A binder at this site on the ACB domain-containing protein from Agaricomycotina had to meet two kinds of chemistry at once: exposed aromatic rings, and nearby polar and charged groups that need new partners when water is displaced. The binder was a nanobody, numbered here sequentially, as is the target. Nothing was made or assayed, so all structures and outcomes are predictions.

Target sequence: MSAFDKAVAIVKALPADGPTKPTQDQQLEFYGLFKQANEGDCTGPAPGAFNFTAKYKYNAWKKLEGMSKDDAKAKYVALLKSMLEKADDADSKKALEELSA

Starting nanobody: QVQLVESGGGLVQPGGSLRLSCVASGFTISSPSVDLMGWFRQAPGKEREGLSLINIREGGKTSYSDSVKGRFTISRDNAKNTVYLQMNSLKPEDTAVYYCVAPLRIRGNFYIYWGQGTQVTVSS

The starting design, the first lead, covered target F50 and F52 with hydrophobic side chains and laid CDR3 along target T23, Q24 and D25. Each mutant was built on the current lead.

The first mutant combined L53->I in CDR2 with F110->N in CDR3. L53 had touched target A49, F50 and F52, and F110 had lain against target Q24, D25, L28 and Y56. With both mutations, predicted affinity fell. I53 reached only F50, while N110 hydrogen-bonded to D25 but gave up packing with Q24 and L28. Lost nonpolar contact may have outweighed that bond and a new salt bridge from binder D35 to target K55.

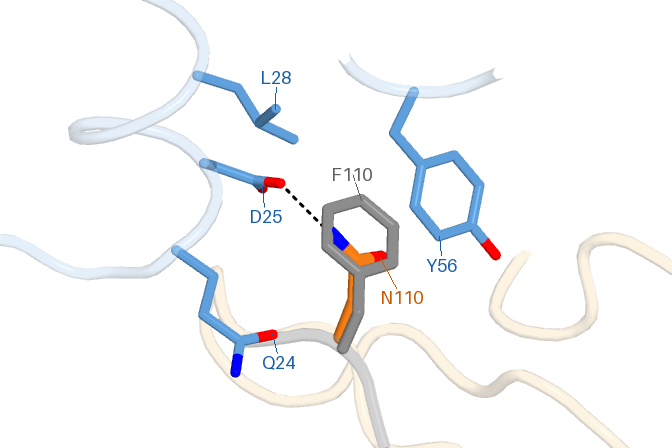
F110->N near target Q24, D25, L28 and Y56, with the old side chain gray, the new one orange and target residues blue. Here and below, any dashes link polar atoms that lie close in one sampled model; the description keeps to bonds found in a majority of the models.

L53->M changed the same leucine, alongside P103->Y at a CDR3 proline touching target F52. The pair left the binder neither more nor less potent in the prediction and was not kept. M53 retained target F50 and F52, and Y103 met F52, but binder V101 and I112 lost that ring, perhaps an even trade.

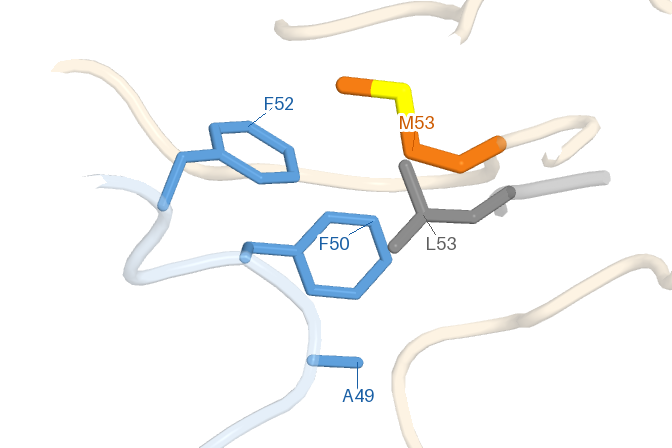
L53->M near target A49, F50 and F52.

G108->D and N109->T altered CDR3 where G108 made backbone hydrogen bonds with target Q24 and D25, and N109 touched target T23 and bonded to the Q24 backbone. Predicted binding suffered. No reliable bound arrangement emerged, so contacts could not explain the loss.

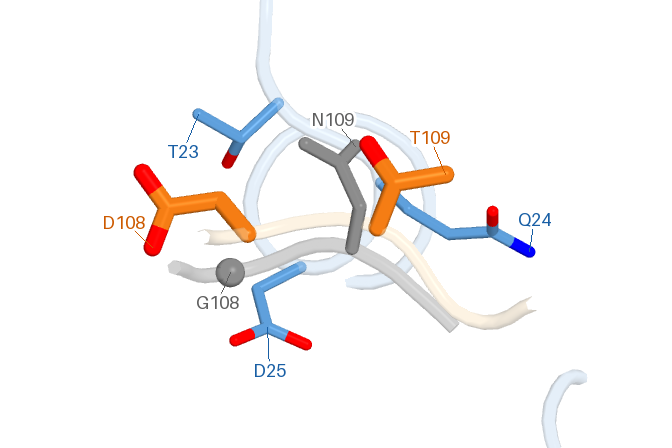
G108->D and N109->T near target T23, Q24 and D25.

P103->V and F110->I replaced the proline on target F52 and the ring spanning target Q24, D25, L28 and Y56. Against the current lead, the computed advantage went to the mutant, which became the lead. V103 reached Y56 as well as F52, I110 kept Q24, Y56 and its backbone bond to Q24, and binder S65 met target F50. Compact branched side chains may have fitted better, though neither mutation was tried alone.

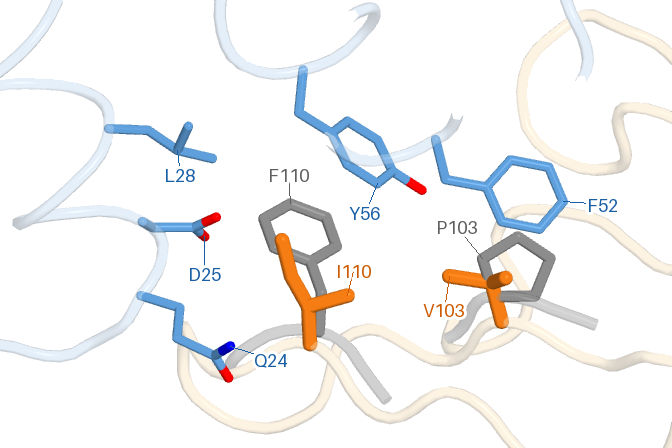
F110->I and P103->V near target Q24, D25, L28, F52 and Y56.

V101->W and G108->H enlarged a CDR3 valine touching target F52 and the glycine bonded to target Q24 and D25. With these, predicted affinity fell sharply. The complex could not be modelled with confidence, leaving crowding as only a guess.

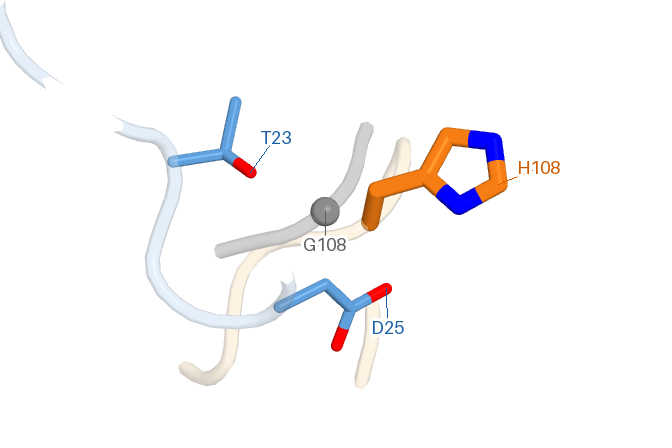
G108->H near target T23 and D25.

D35->L replaced a CDR1 aspartate that touched and hydrogen-bonded to target Y56. It made the binder less potent in the prediction. Leucine still lay against the ring but could not accept a hydrogen bond, the likely cost.

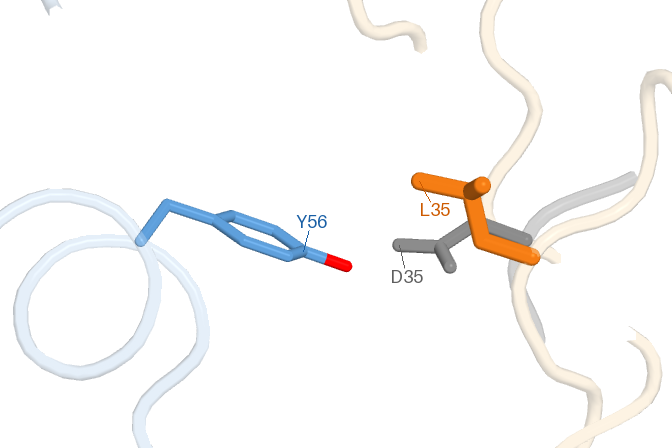
D35->L near target Y56.

L36->D in CDR1, V101->L and V103->F changed residues around target F52, while N109->S changed the partner of target T23 and Q24. Modelled binding suffered badly. D36 formed a salt bridge with target K55 and F103 kept F52 and Y56, but positions 36 and 101 left F52. S109 only grazed the target, and binder G108 lost its bond to Q24. The salt bridge apparently could not offset these losses.

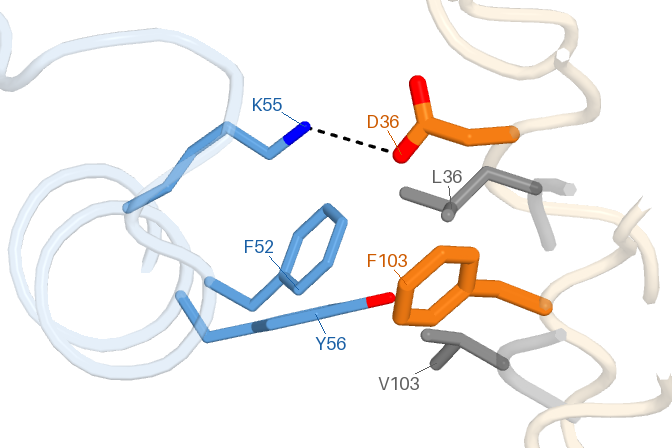
V103->F and L36->D near target F52, K55 and Y56.

N109->Y alone replaced the amide that touched target T23 and bonded to the Q24 backbone. The predicted advantage stayed with the current lead. Tyrosine kept T23, but the Q24 bond vanished, as did that from binder I110, suggesting that asparagine helped seat the loop.

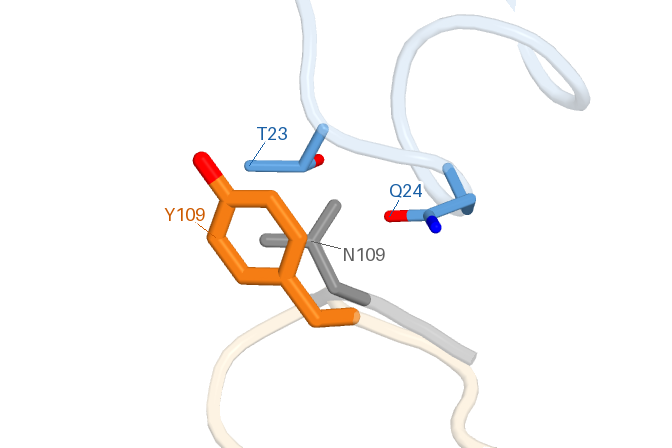
N109->Y near target T23 and Q24.

L36->Y put a ring where leucine had touched target F52. With it, predicted affinity rose, and the mutant became the current lead. Y36 kept F52 while lying against and hydrogen-bonding to target K55. Tyrosine probably suited this spot by offering a nonpolar face to one neighbor and a polar group to the other.

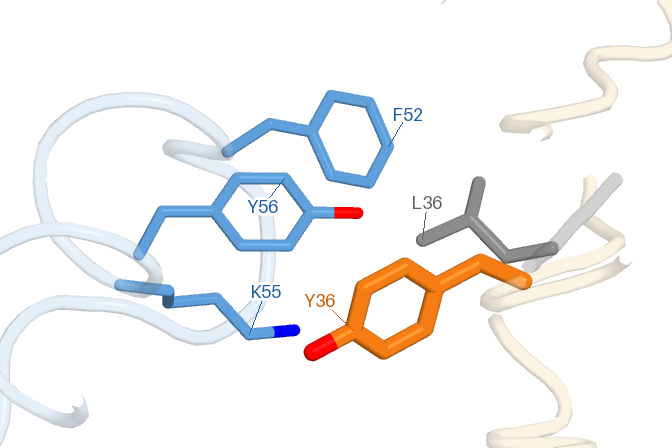
L36->Y near target F52, K55 and Y56.

L53->F and I110->P replaced the leucine on target F50 and F52 and the isoleucine on target Q24 and Y56. They rendered the modelled binder far less potent. F53 added target A49, but proline, having no backbone NH, lost the hydrogen bond to Q24, and binder G108 lost its own. Disrupted backbone bonding was a plausible cause, although F53 may have contributed.

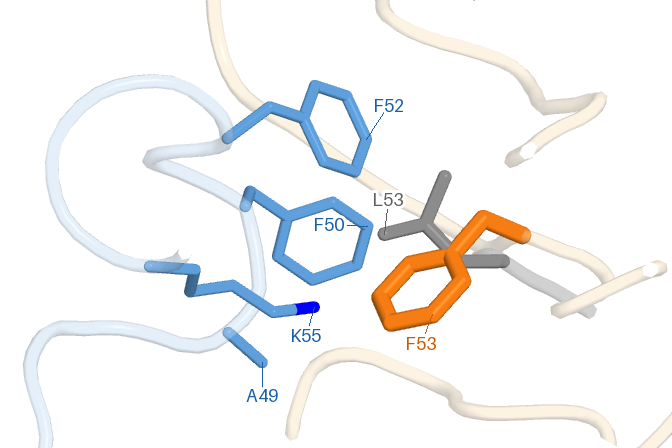
L53->F near target A49, F50, F52 and K55.

T28->S and S30->N changed CDR1 residues with no lasting target contact. Predicted binding was unaffected, and the current lead stood. The new residues also stayed clear of the interface, which probably explained the tie.

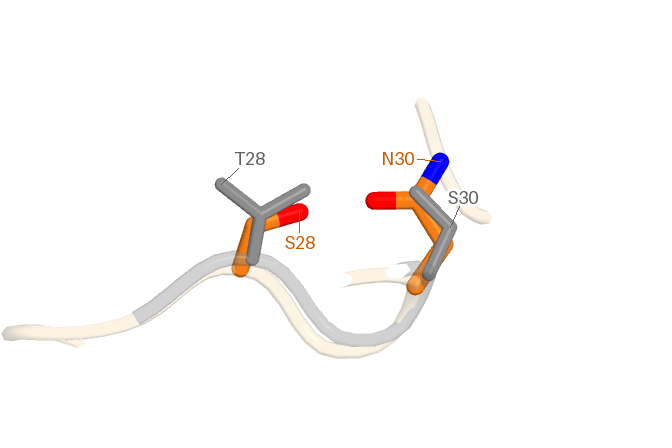
T28->S and S30->N, with no target residue close enough to draw.

N55->D and R57->K in CDR2 came with R105->N and I112->T in CDR3. The first two positions had no persistent contact, R105 touched target Y56 and formed a salt bridge with target D25, and I112 brushed target F52. The computed advantage went to the mutant, and all four mutations entered the current lead. N105 hydrogen-bonded to D25, while the other three made no stable contact. Binder Y36 gained target Y56 but lost its hydrogen bond to target K55. These contacts did not clearly explain the gain or single out a mutation.

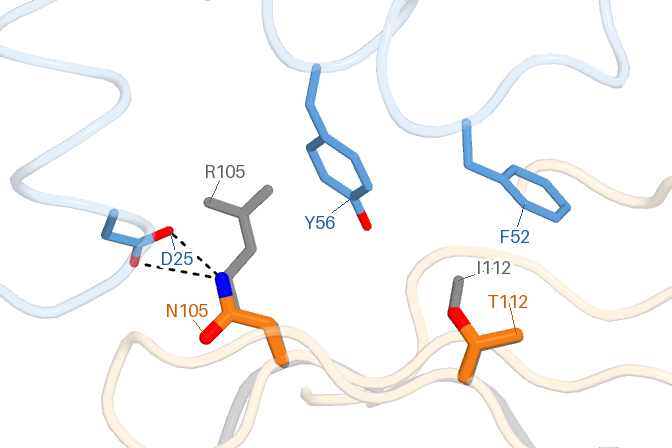
R105->N and I112->T near target D25, F52 and Y56.

D35->K, Y36->I, L53->I and N105->K changed residues that together engaged target D25, F50, F52, K55 and Y56. With all four, expected affinity fell steeply. K35 left Y56 and I36 kept only F52, although I53 added target A49. Salt bridges formed from K105 to D25 and from binder D55 to target K55, but the weakened hold on Y56 may have mattered more.

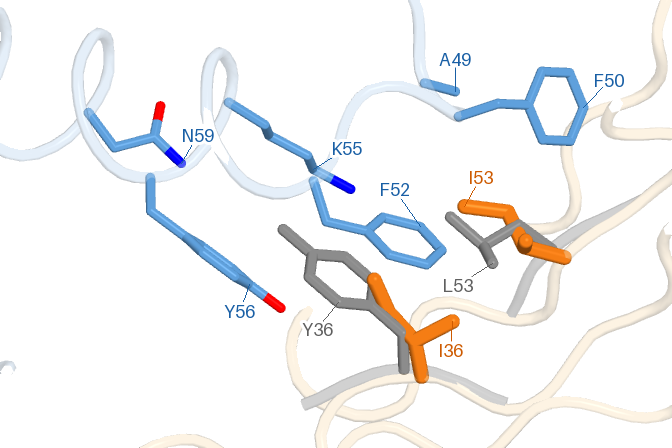
L53->I and Y36->I near target A49, F50, F52, K55, Y56 and N59.

N109->L exchanged the amide at target T23 and Q24 for a hydrocarbon of similar size. It rendered the binder much less potent in the prediction. Leucine touched T23 without bonding to the Q24 backbone, and binder S65 left target F50. As with tyrosine, the missing hydrogen bond was the likely reason.

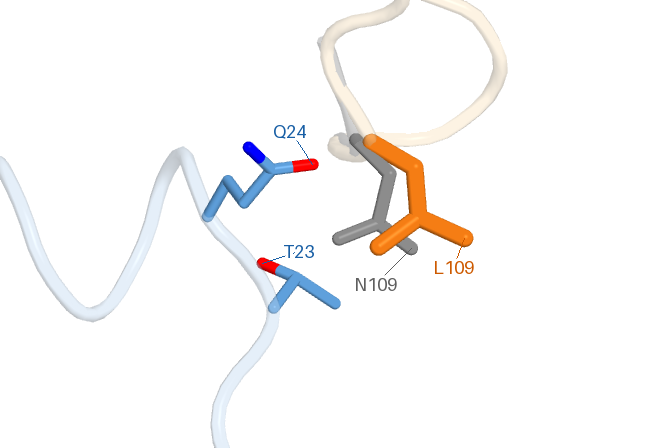
N109->L near target T23 and Q24.

L53->Y and N105->Y replaced the leucine on target F50 and F52 and the asparagine bonded to target D25. Computed binding suffered greatly. Y53 added target A49 and a hydrogen bond to target K55, and Y105 still bonded to D25, while binder I110 lost its packing against target Q24. The contacts explained little, though the rings may have been too bulky.

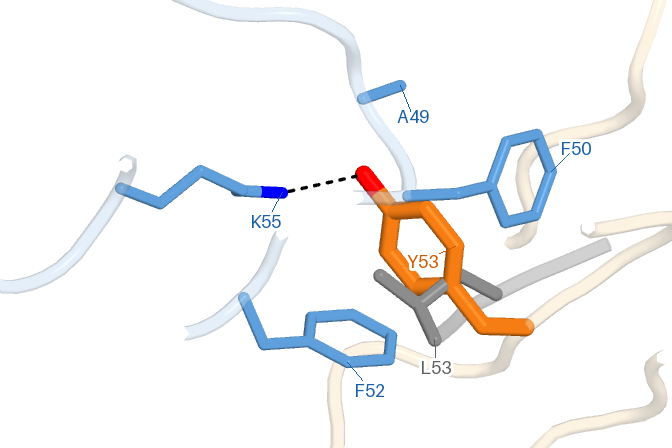
L53->Y near target A49, F50, F52 and K55.

D35->A shortened the aspartate bonded to target Y56. The predicted advantage lay heavily with the current lead. Alanine scarcely reached Y56, binder V103 lost that ring, and binder N109 left target T23, although binder Y36 regained its bond to target K55. Leucine here had at least preserved packing, which may explain its smaller penalty in an earlier lead.

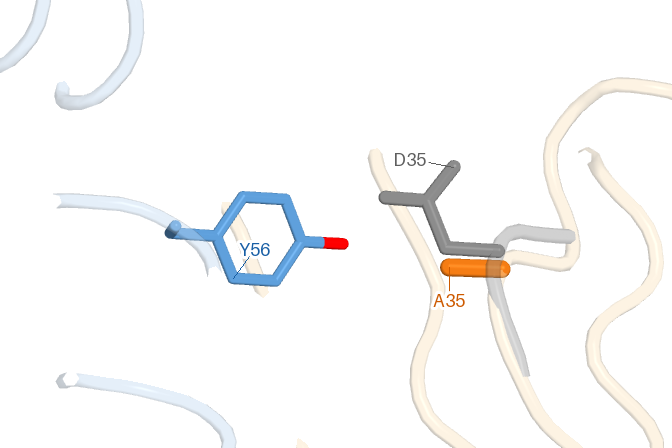
D35->A near target Y56.

N105->Q and R107->G changed the asparagine bonded to target D25 and a CDR3 arginine grazing target T23. With both, predicted affinity fell. Q105 only brushed target D25 and Y56, G107 remained marginal, and binder N109 lost T23. The longer amide may have missed its partner, or glycine may have loosened the loop.

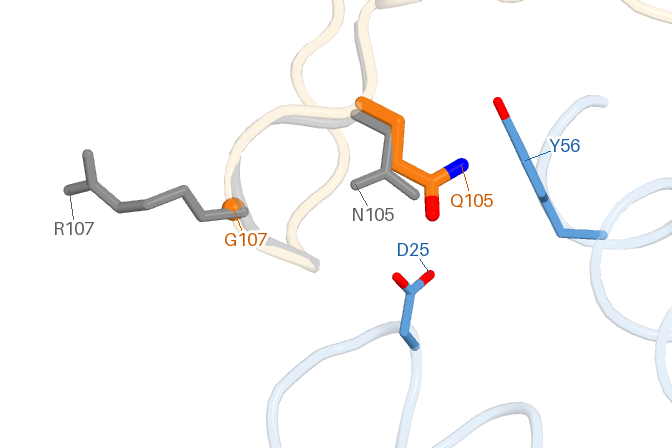
N105->Q and R107->G near target D25 and Y56.

The best design carried L36->Y, N55->D, R57->K, P103->V, R105->N, F110->I and I112->T. It was predicted to bind far better than the start, with a confidently modelled interface.

Final nanobody: QVQLVESGGGLVQPGGSLRLSCVASGFTISSPSVDYMGWFRQAPGKEREGLSLIDIKEGGKTSYSDSVKGRFTISRDNAKNTVYLQMNSLKPEDTAVYYCVAVLNIRGNIYTYWGQGTQVTVSS

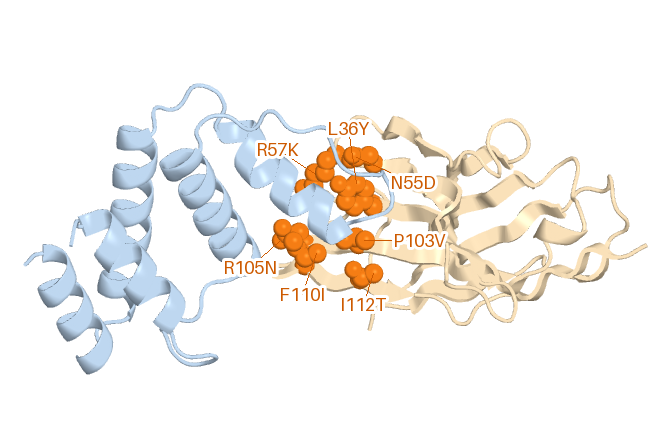
The final complex, with the target pale blue, the binder pale orange and side chains that differ from the start as orange spheres.

The predictions favored a hydrophobic cover for target F50, F52 and Y56, built from binder Y36, F40, L53, V103 and I110, with S65 also meeting F50. Of the improvements, only tyrosine at 36 was isolated. They also favored well-placed hydrogen bonds: binder D35 to target Y56 and binder N109 to the target Q24 backbone, both supported by single mutations, along with binder N105 to target D25 and the backbone bonds of binder G108 and I110.

They disfavored removing the short polar side chains at 35 and 109. Less certainly, since these came in combinations, they disfavored replacing G108, proline or asparagine at 110, rings at 53 and larger residues at 101. New salt bridges did not rescue predicted binding in mutants that gave up packing or hydrogen bonds.